Designing an antibody Fv against a TraR/DksA family regulator

The target is a TraR/DksA family transcriptional regulator from Gammaproteobacteria, or possibly one domain of it.

Target sequence: MNANDTIREQLQSLAAELQHRLERISAHERHEEGPPSQDFAEQATERENDDVIGALAVDTRHQLGLVRKALERLDAGEYGLCVECGEPIAPARLAALPWAQLCVKCAAQREKR

Starting Fv, numbered sequentially along each chain: VH: EVQLVESGGGLVQPGGSLRLSCAASGFPFDLYAMSWVRQAPGKGLEWVSVIIDEDDTDYADSVKGRFTISRHNSKNTLYLQMNSLRAEDTAVYYCARIDFGESVWGQGTTVTVSS VL: DIVMTQSPSFLSASVGDRVTITCRASQGISILTVAWYQQKPGKAPKLLIYATALLHSGVPSRFSGSGSGTEFTLTISSLQPEDFATYYCQQTDSELRLTFGQGTKLEIK

Predicted structure:
């Protein structure tokens, strides 16, 4: 099994975990445990929890997007190239952060904006 | 098998210098970032330094300016040059490869800085 | 600079107990970068969990992890005698700097 096969397996496992997390978050957002409480204080608490759950869903979708993009780039033979400048991303960075899309230089420039 | 073996620890006086080595085997050394992590007696783990390639290194604030990480990829060897040593640098020093979903650690080498 | 703070620092429990160790980051961090390590006396640390919840190969299923944002947990569902150890949370940032929590020493009664 070559290095890309190992990275692919890691990213696939990660995508599955993030998808499971997103499905649990989505089920909670739909209130699949029942209708909202009739008690005013409980309704306020439920709305605060829904706001927190909503933020977690956005974050989880973002992270899943990064992982899926990396998998697409593996399939396309573009994995390991900076999406902005086309230069190689250091292999050691990809071993530690398999979802990385930018080289250090381009990442720093994007943060200046 | 993947293996990391540290050497070069010992007793040294404050203000002294010491060079640690880590021999790596069983993996393509040049494709991985390497770290030094230390542990003072009875204390927790403290990251010391990382090297991504020969020109891409970083250090904990507590050692910046005194310690230098380097690597010799054709010899599969990681180094830590420690200068201006202090009593608080006394620790077991681990060589580590920490990547996504995997970690490889040596058994550590002991550095004692005693006045 | 991210600080990881574990609680409790010391925990005593019996075989069969459910144990939870909490790690709090000084700012929000990605679940992708959070790991947990076990260290027994005189030994190097051993990876238990990575990406917050994924078990490293060979780690028993009684270990689990969860969390997001600033709060992460390691749970041992039924404590075994071999689980006597010190546990560390760890985070890797985008520049490959590592940050460890201060550790939680777990003693078995």
């Amino acid at each position: 099994m070559n290095a890309n096969d190992t990275i692919r397996e890691q990213l696939q496992s990660l995508a599955a975990e993030l998808q499971h997390r997103l499905e649990r978050i989505s089920a909670h957002e739909r209130h699949e445990e029942g209708p909202p409480s009739q008690d005013f204080a409980e309704q306020a608490t439920e709305r605060e929890n829904d706001d927190v759950i909503g933020a977690l869903a956005v974050d989880t979708r973002h992270q899943l997007g990064l992982v899926r993009k990396a998998l697409e780039r593996l399939d396309a033979g573009e994995y390991g190239l900076c999406v902005e400048c086309g230069e190689p991303i250091a292999p050691a960075r990809l071993a530690a952060l398999p979802w990385a899309q930018l080289c250090v230089k381009c990442a720093a420039q994007r943060e200046k904006r | 098998e993947v293996q990391l073996v540290e050497s070069g620890g010992g007793l040294v006086q404050p203000g002294g210098s010491l060079r640690l080595s880590c021999a790596a085997s069983g993996f393509p050394f040049d494709l991985y970032a390497m770290s030094w992590v230390r542990q003072a007696p009875g204390k927790g783990l403290e990251w010391v330094s990382v090297i991504i390639d020969e020109d891409d290194t970083d250090y904990a604030d507590s050692v910046k300016g005194r310690f230098t990480i380097s690597r010799h990829n054709s010899k599969n060897t990681l180094y830590l040059q420690m200068n201006s040593l202090r009593a608080e640098d006394t620790a077991v020093y681990y060589c580590a490869r920490i990547d996504f979903g995997e970690s490889v650690w040596g058994q550590g080498t002991t550095v004692t800085v005693s006045s | 600079d991210i600080v990881m703070t574990q609680s409790p620092s010391f925990l005593s429990a019996s075989v069969g107990d459910r144990v939870t160790i909490t790690c709090r980051a000084s700012q929000g961090i990605s679940i992708l970068t959070v790991a947990w390590y076990q260290q027994k006396p005189g030994k190097a640390p051993k990876l238990l969990i990575y990406a917050t919840a994924l078990l490293h190969s060979g780690v028993p299923s009684r270990f689990s992890g969860s969390g997001s944002g600033t709060e992460f947990t390691l749970t041992i569902s039924s404590l075994q005698p071999e689980d006597f150890a010190t546990y560390y949370c760890q985070q890797t940032d985008s520049e490959l700097r590592l940050t460890f929590g201060q550790g939680t020493k777990l003693e078995i009664k």

Every structure here, and every gain, loss or tie in binding, is a computational estimate rather than a measurement.

1. Should light-chain L54→M be made, recognition of the target is predicted to continue essentially unaltered. In CDR-L2, the leucine rests against target L14 and E17. Methionine, similarly hydrophobic but longer, keeps these contacts and reaches target S13 too, with no evident benefit. The starting design remains the running best.

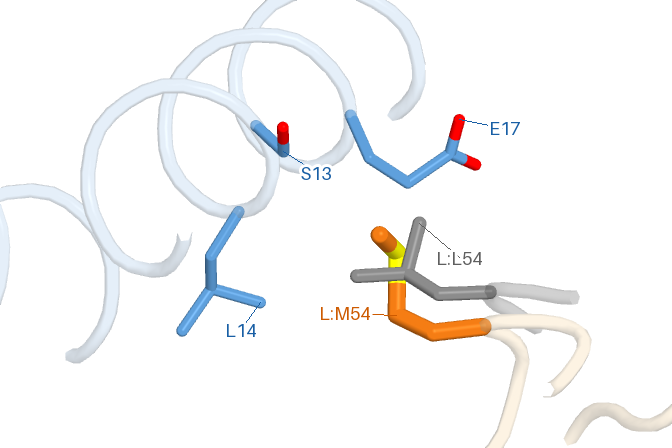
Light-chain L54→M beside target S13, L14 and E17, with the old side chain gray, the new one orange and the target's residues blue. Here and below, any dashes link polar atoms that lie close in one sampled model; the text counts only contacts that most of the models share.

2. The light-chain E95→L variant is thought to leave this binder better able to bind the target. The CDR-L3 glutamate only grazed target R93, whereas leucine settles against A107, A108 and E111. Elsewhere, light-chain R97 gains a salt bridge to target E111, and light-chain T33 meets target W99. Leucine probably suits the alanine-rich helix surface while removing a negative charge near E111. This becomes the running best.

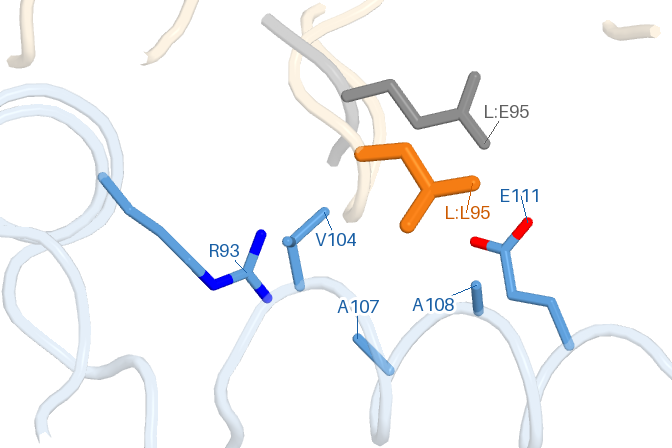
Light-chain E95→L with target R93, V104, A107, A108 and E111.

3. Predicted binding, given light-chain S30→N and D93→W, drops sharply. In CDR-L1, S30 donated or accepted a hydrogen bond with target Q63, while D93 in CDR-L3 only brushed target L97. The variant cannot be placed reliably on the target. A disturbed hydrogen bond or an oversized tryptophan could be responsible, and neither mutation is kept.

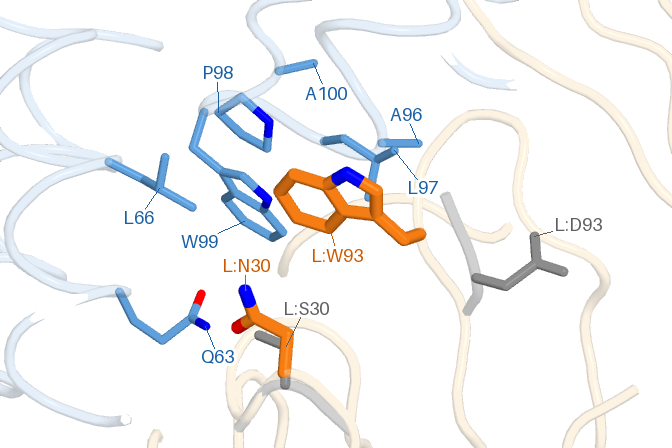
Light-chain D93→W and S30→N, laid onto the earlier pose, near target Q63, L97 and W99.

4. Basically, heavy-chain I52→V with D56→L pushes predicted binding downward. Both CDR-H2 residues lay against target V104. The new leucine still does, but the shorter valine loses that contact and only skims target A92. The salt bridge from light-chain R97 to target E111 also disappears. Either loss may matter, and the pair is dropped.

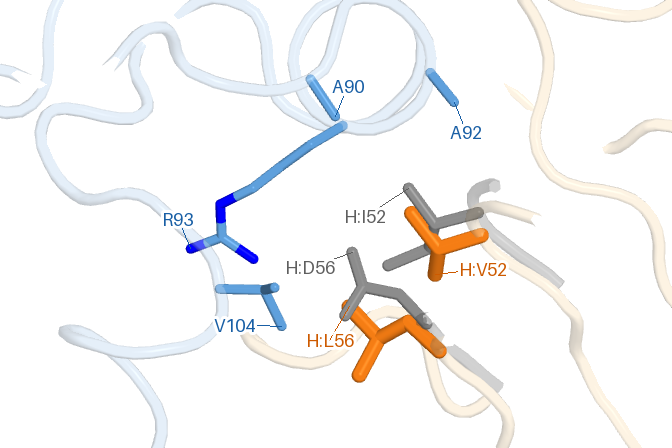
Heavy-chain I52→V and D56→L with target A90, A92, R93 and V104.

5. For heavy-chain D53→W, D99→W and F100→L plus light-chain L32→Y, the affinity forecast is a steep decline from the running best. The aspartates sat at the fringe, D53 by target A90 and D99 by A95 and A96. Heavy-chain F100 lay against target Q10, L14, P98 and W99, and light-chain L32 against L14, Q63 and W99. No dependable binding arrangement emerges. Three new aromatic side chains may crowd the interface, but no single mutation can be blamed, and the set is discarded.

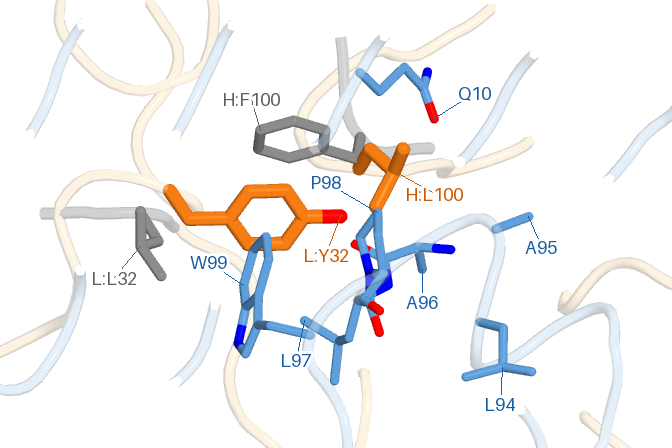
Heavy-chain F100→L and light-chain L32→Y, laid onto the earlier pose, near target Q10, P98 and W99.

6. Should light-chain T52→D and L95→Y be made, recognition of the target is expected to deteriorate severely. T52 in CDR-L2 lightly touched target R21, and L95 covered target A107, A108 and E111. The variant's position on the target is uncertain. Tyrosine may be too large for the leucine's spot, though the aspartate could equally be at fault. Neither is retained.

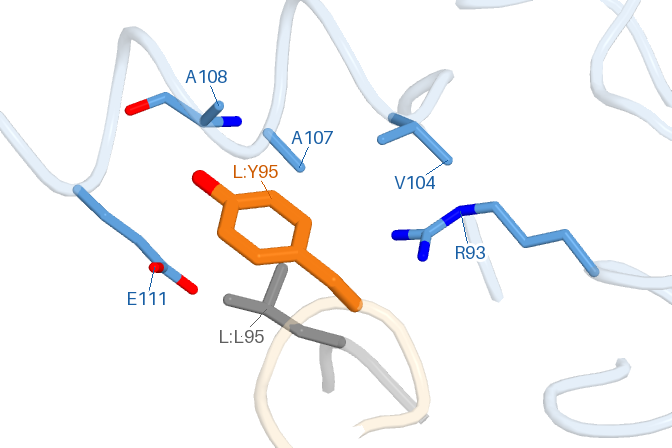
Light-chain L95→Y with target R93, V104, A107, A108 and E111.

7. Combining heavy-chain Y32→F and F100→L with light-chain L54→M and T92→S is thought to leave this binder far less able to bind the target. Heavy-chain F32 keeps the contact with target A95. Heavy-chain L100 holds on to target L14, P98 and W99, but loses the packing against Q10 and the backbone hydrogen bond with A95. Light-chain M54 again reaches target S13, while S92 gives up a faint contact with target L97. These modest shifts do not readily explain so large a fall. The running best stands.

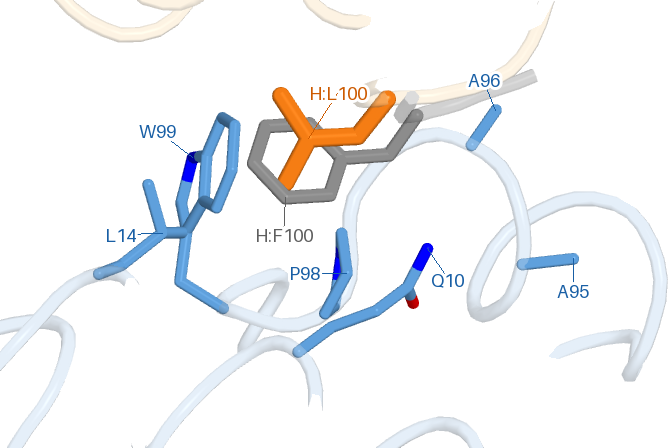
Heavy-chain F100→L with target Q10, L14, A95, P98 and W99.

8. Modelled binding, given heavy-chain F100→R alone, drops steeply. This CDR-H3 phenylalanine sat against target L14, P98 and W99, with backbone hydrogen bonds involving Q10 and A95. With arginine, no credible complex is found. The likely reason is that this hydrophobic patch accommodates a charged side chain poorly. Phenylalanine stays in the running best.

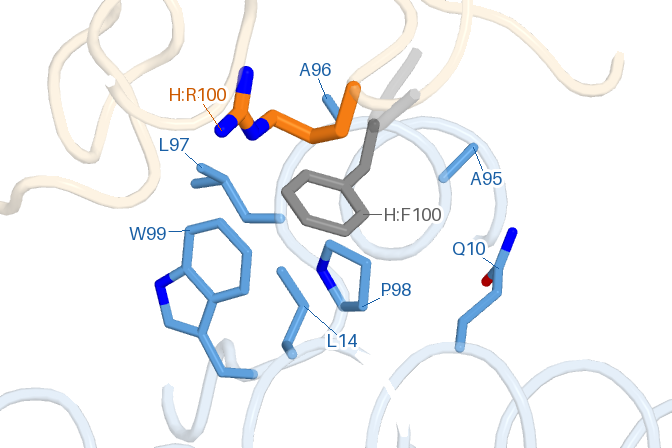
Heavy-chain F100→R with target Q10, L14, A95, P98 and W99.

9. Basically, heavy-chain D99→E with light-chain S94→E pushes computed binding upward. Heavy-chain E99 stays as marginal to target A95 and A96 as the aspartate was. Light-chain E94 keeps the backbone hydrogen bond to target R93 and trades serine's hydrogen bond to E111 for a salt bridge with R93. That charge pairing plausibly outweighs the contacts lost from heavy-chain L31 and light-chain G67, although it is not tested alone. Both mutations join the running best.

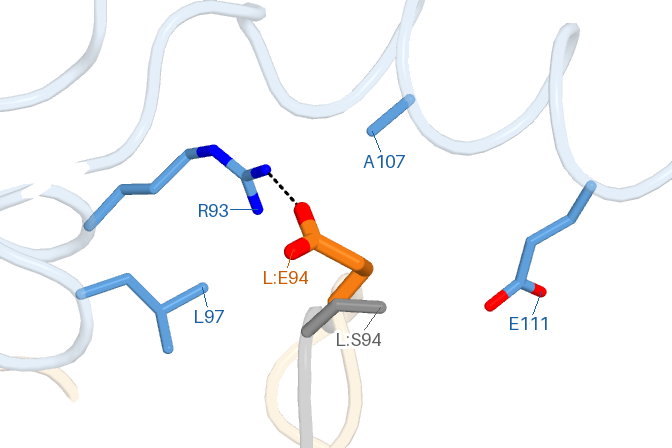
Light-chain S94→E with target R93, L97, A107 and E111.

10. For light-chain A53→L, the affinity forecast is a decline from the running best. Alanine and leucine both lie against target R21, so the extra bulk in CDR-L2 finds no new partner. Heavy-chain L31, E99 and F100 gain contacts, but heavy-chain I52 leaves target V104 and light-chain S68 leaves target D59. The larger side chain may nudge the binder out of register. Alanine is kept.

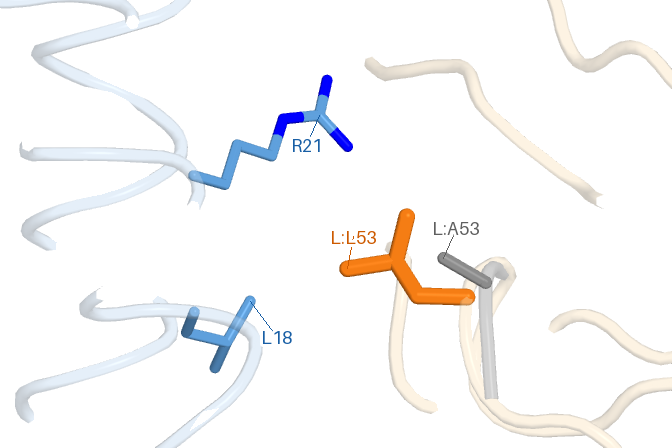
Light-chain A53→L by target L18 and R21, with the old binder laid onto the new pose.

11. Should heavy-chain I98→Q and E99→R be made along with light-chain L32→G and T33→W, recognition of the target is predicted to deteriorate greatly. Both heavy-chain positions remain peripheral, though CDR-H3 gains backbone hydrogen bonds with target A96. In the light chain, W33 presses on target L97 and W99, which threonine only grazed, but G32 surrenders leucine's hold on Q63 and W99. Losing that side chain, and loosening the loop with glycine, may cost more than tryptophan repays. None is carried forward.

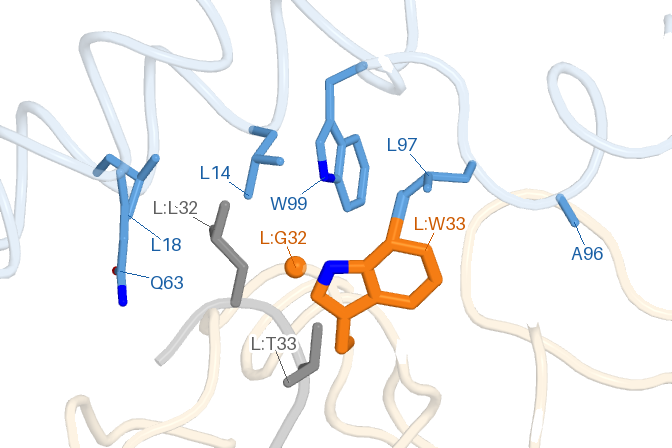
Light-chain L32→G and T33→W with target L14, L18, Q63, L97 and W99.

12. The heavy-chain Y32→I variant is thought to leave this binder about as able to bind the target. The CDR-H1 tyrosine leaned on target A95, while isoleucine only brushes A92 and A95. Heavy-chain L31 picks up target P91, and light-chain S68 loses target D59. The aromatic ring seems dispensable, but with nothing gained overall, tyrosine stays.

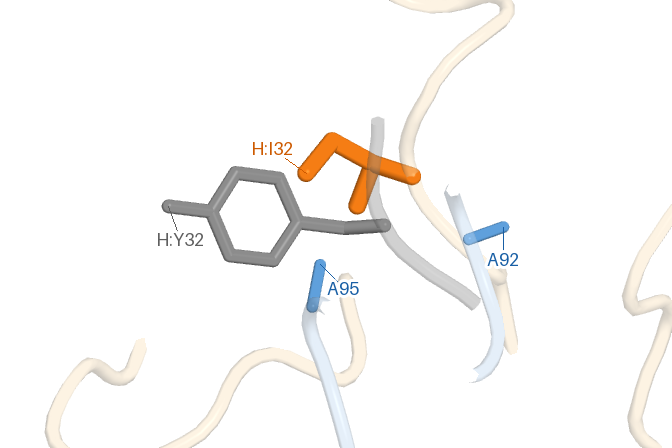
Heavy-chain Y32→I with target A92 and A95.

13. Predicted binding, given heavy-chain L31→N, D56→S and F100→L plus light-chain I31→E, rises. Light-chain I31 lay against target D59 and Q63, whereas glutamate forms a salt bridge with R21, hydrogen bonds to T60 and rests on L18. Heavy-chain N31 turns a glancing contact into packing on target P91 and a backbone hydrogen bond with A92, while S56 eases away from V104. Heavy-chain L100 lets go of target L14 but keeps P98, W99 and the backbone bond with A95, adding one to Q10. The new polar contacts are a plausible source of the gain, and F100→L, seen in candidates 5 and 7, is evidently tolerable in this company. All four enter the running best.

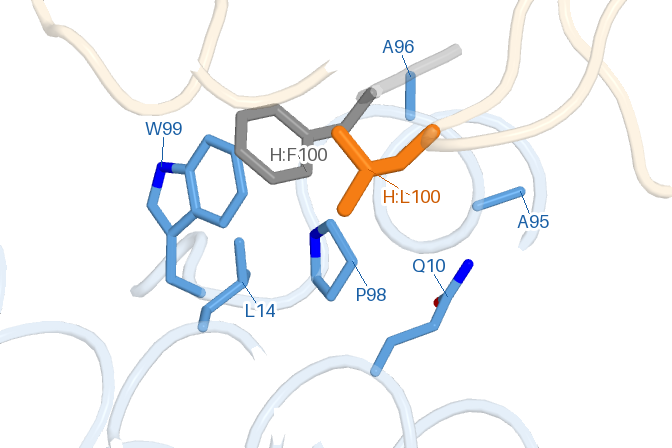
Heavy-chain F100→L with target Q10, L14, A95, P98 and W99.

14. Basically, light-chain A53→S pushes expected binding nowhere. Alanine was only loosely touching target E17 and R21, and serine adds a hydrogen bond to E17. Heavy-chain L100 regains target L14, while light-chain L32 loses target V67. The new bond may merely replace one with water, though a small residue seems to fit better than leucine did. The running best is unchanged.

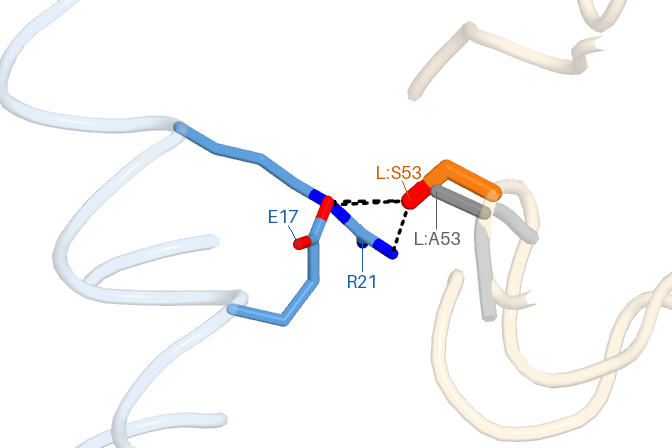
Light-chain A53→S with target E17 and R21.

15. For light-chain L32→Q, A53→D, L54→S and D93→V, the affinity forecast is a large decline from the running best. L32 nestled among target L14, L18, Q63, V67 and W99, but glutamine only skims L14, E17 and W99. Light-chain D53 and S54 make no lasting contact, and V93 removes a like-charge encounter with target E111. The binder shifts, pulling heavy-chain N31 and Y32 off their partners. Lost hydrophobic packing is a likely cause, and the set is rejected.

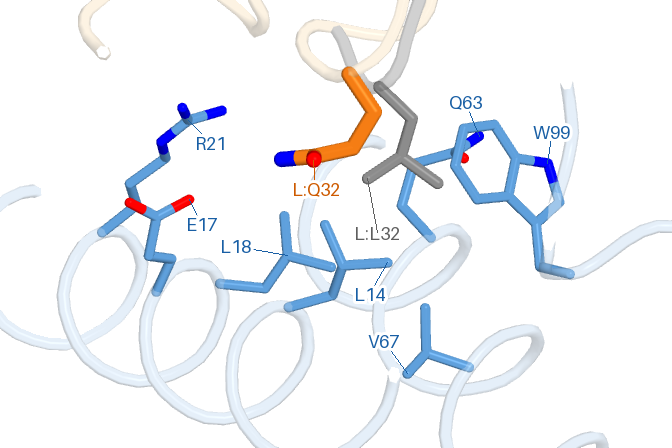
Light-chain L32→Q with target L14, E17, L18, Q63, V67 and W99.

16. Should heavy-chain S56→L be made with light-chain S30→G, D93→Y and E94→I, recognition of the target is expected to deteriorate drastically. S56 was barely engaged with target V104, and D93 sat near the like-charged E111. However, S30 hydrogen bonded to target Q63 and E94 paired with target R93, side-chain interactions that glycine and isoleucine cannot make. That may be why no trustworthy placement results. These mutations are left out.

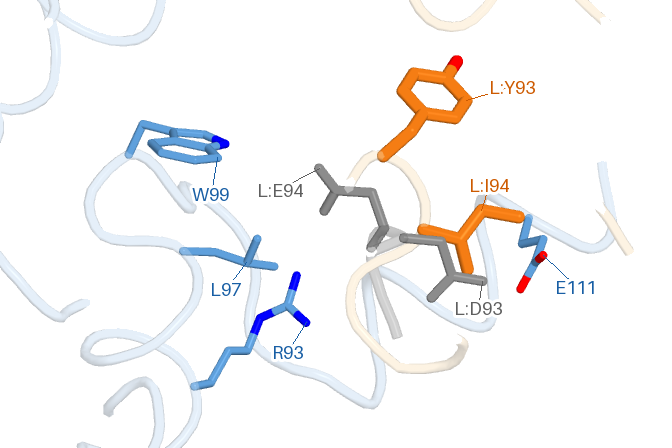
Light-chain E94→I and D93→Y, laid onto the earlier pose, near target R93, L97, W99 and E111.

The overall best is candidate 13, predicted to bind far better than the start, with a confidently modelled interface. It carries heavy-chain L31→N, D56→S, D99→E and F100→L, and light-chain I31→E, S94→E and E95→L.

Final sequence: VH: EVQLVESGGGLVQPGGSLRLSCAASGFPFDNYAMSWVRQAPGKGLEWVSVIIDEDSTDYADSVKGRFTISRHNSKNTLYLQMNSLRAEDTAVYYCARIELGESVWGQGTTVTVSS VL: DIVMTQSPSFLSASVGDRVTITCRASQGISELTVAWYQQKPGKAPKLLIYATALLHSGVPSRFSGSGSGTEFTLTISSLQPEDFATYYCQQTDELLRLTFGQGTKLEIK

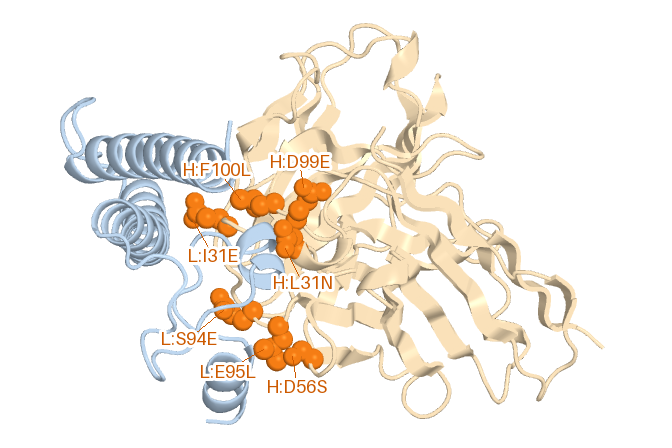
The whole final complex, with the target pale blue, the binder pale orange and side chains that differ from the start as orange spheres.

The predictions favor a hydrophobic center. Heavy-chain position 100 suits phenylalanine or leucine against target P98 and W99, and light-chain L32 covers target L14, L18, V67 and W99. Light-chain L96 rests on target A96 and L97, and leucine beats glutamate at light-chain 95, beside target A107 and A108.

Around that center, they favor matched polar partners: light-chain E31 for target R21, E94 for target R93, R97 for target E111 and S30 for target Q63. Both glutamates arrived with other mutations, so their individual value is inferred. Light-chain 53 is best kept small, while light-chain 54 accepts methionine and heavy-chain 32 accepts isoleucine.

The clearest things to avoid are arginine at heavy-chain 100 and leucine at light-chain 53, each tested alone. On evidence from combined mutations only, the predictions also disfavor replacing light-chain L32 or S30 and putting large aromatics at light-chain 93 or 95.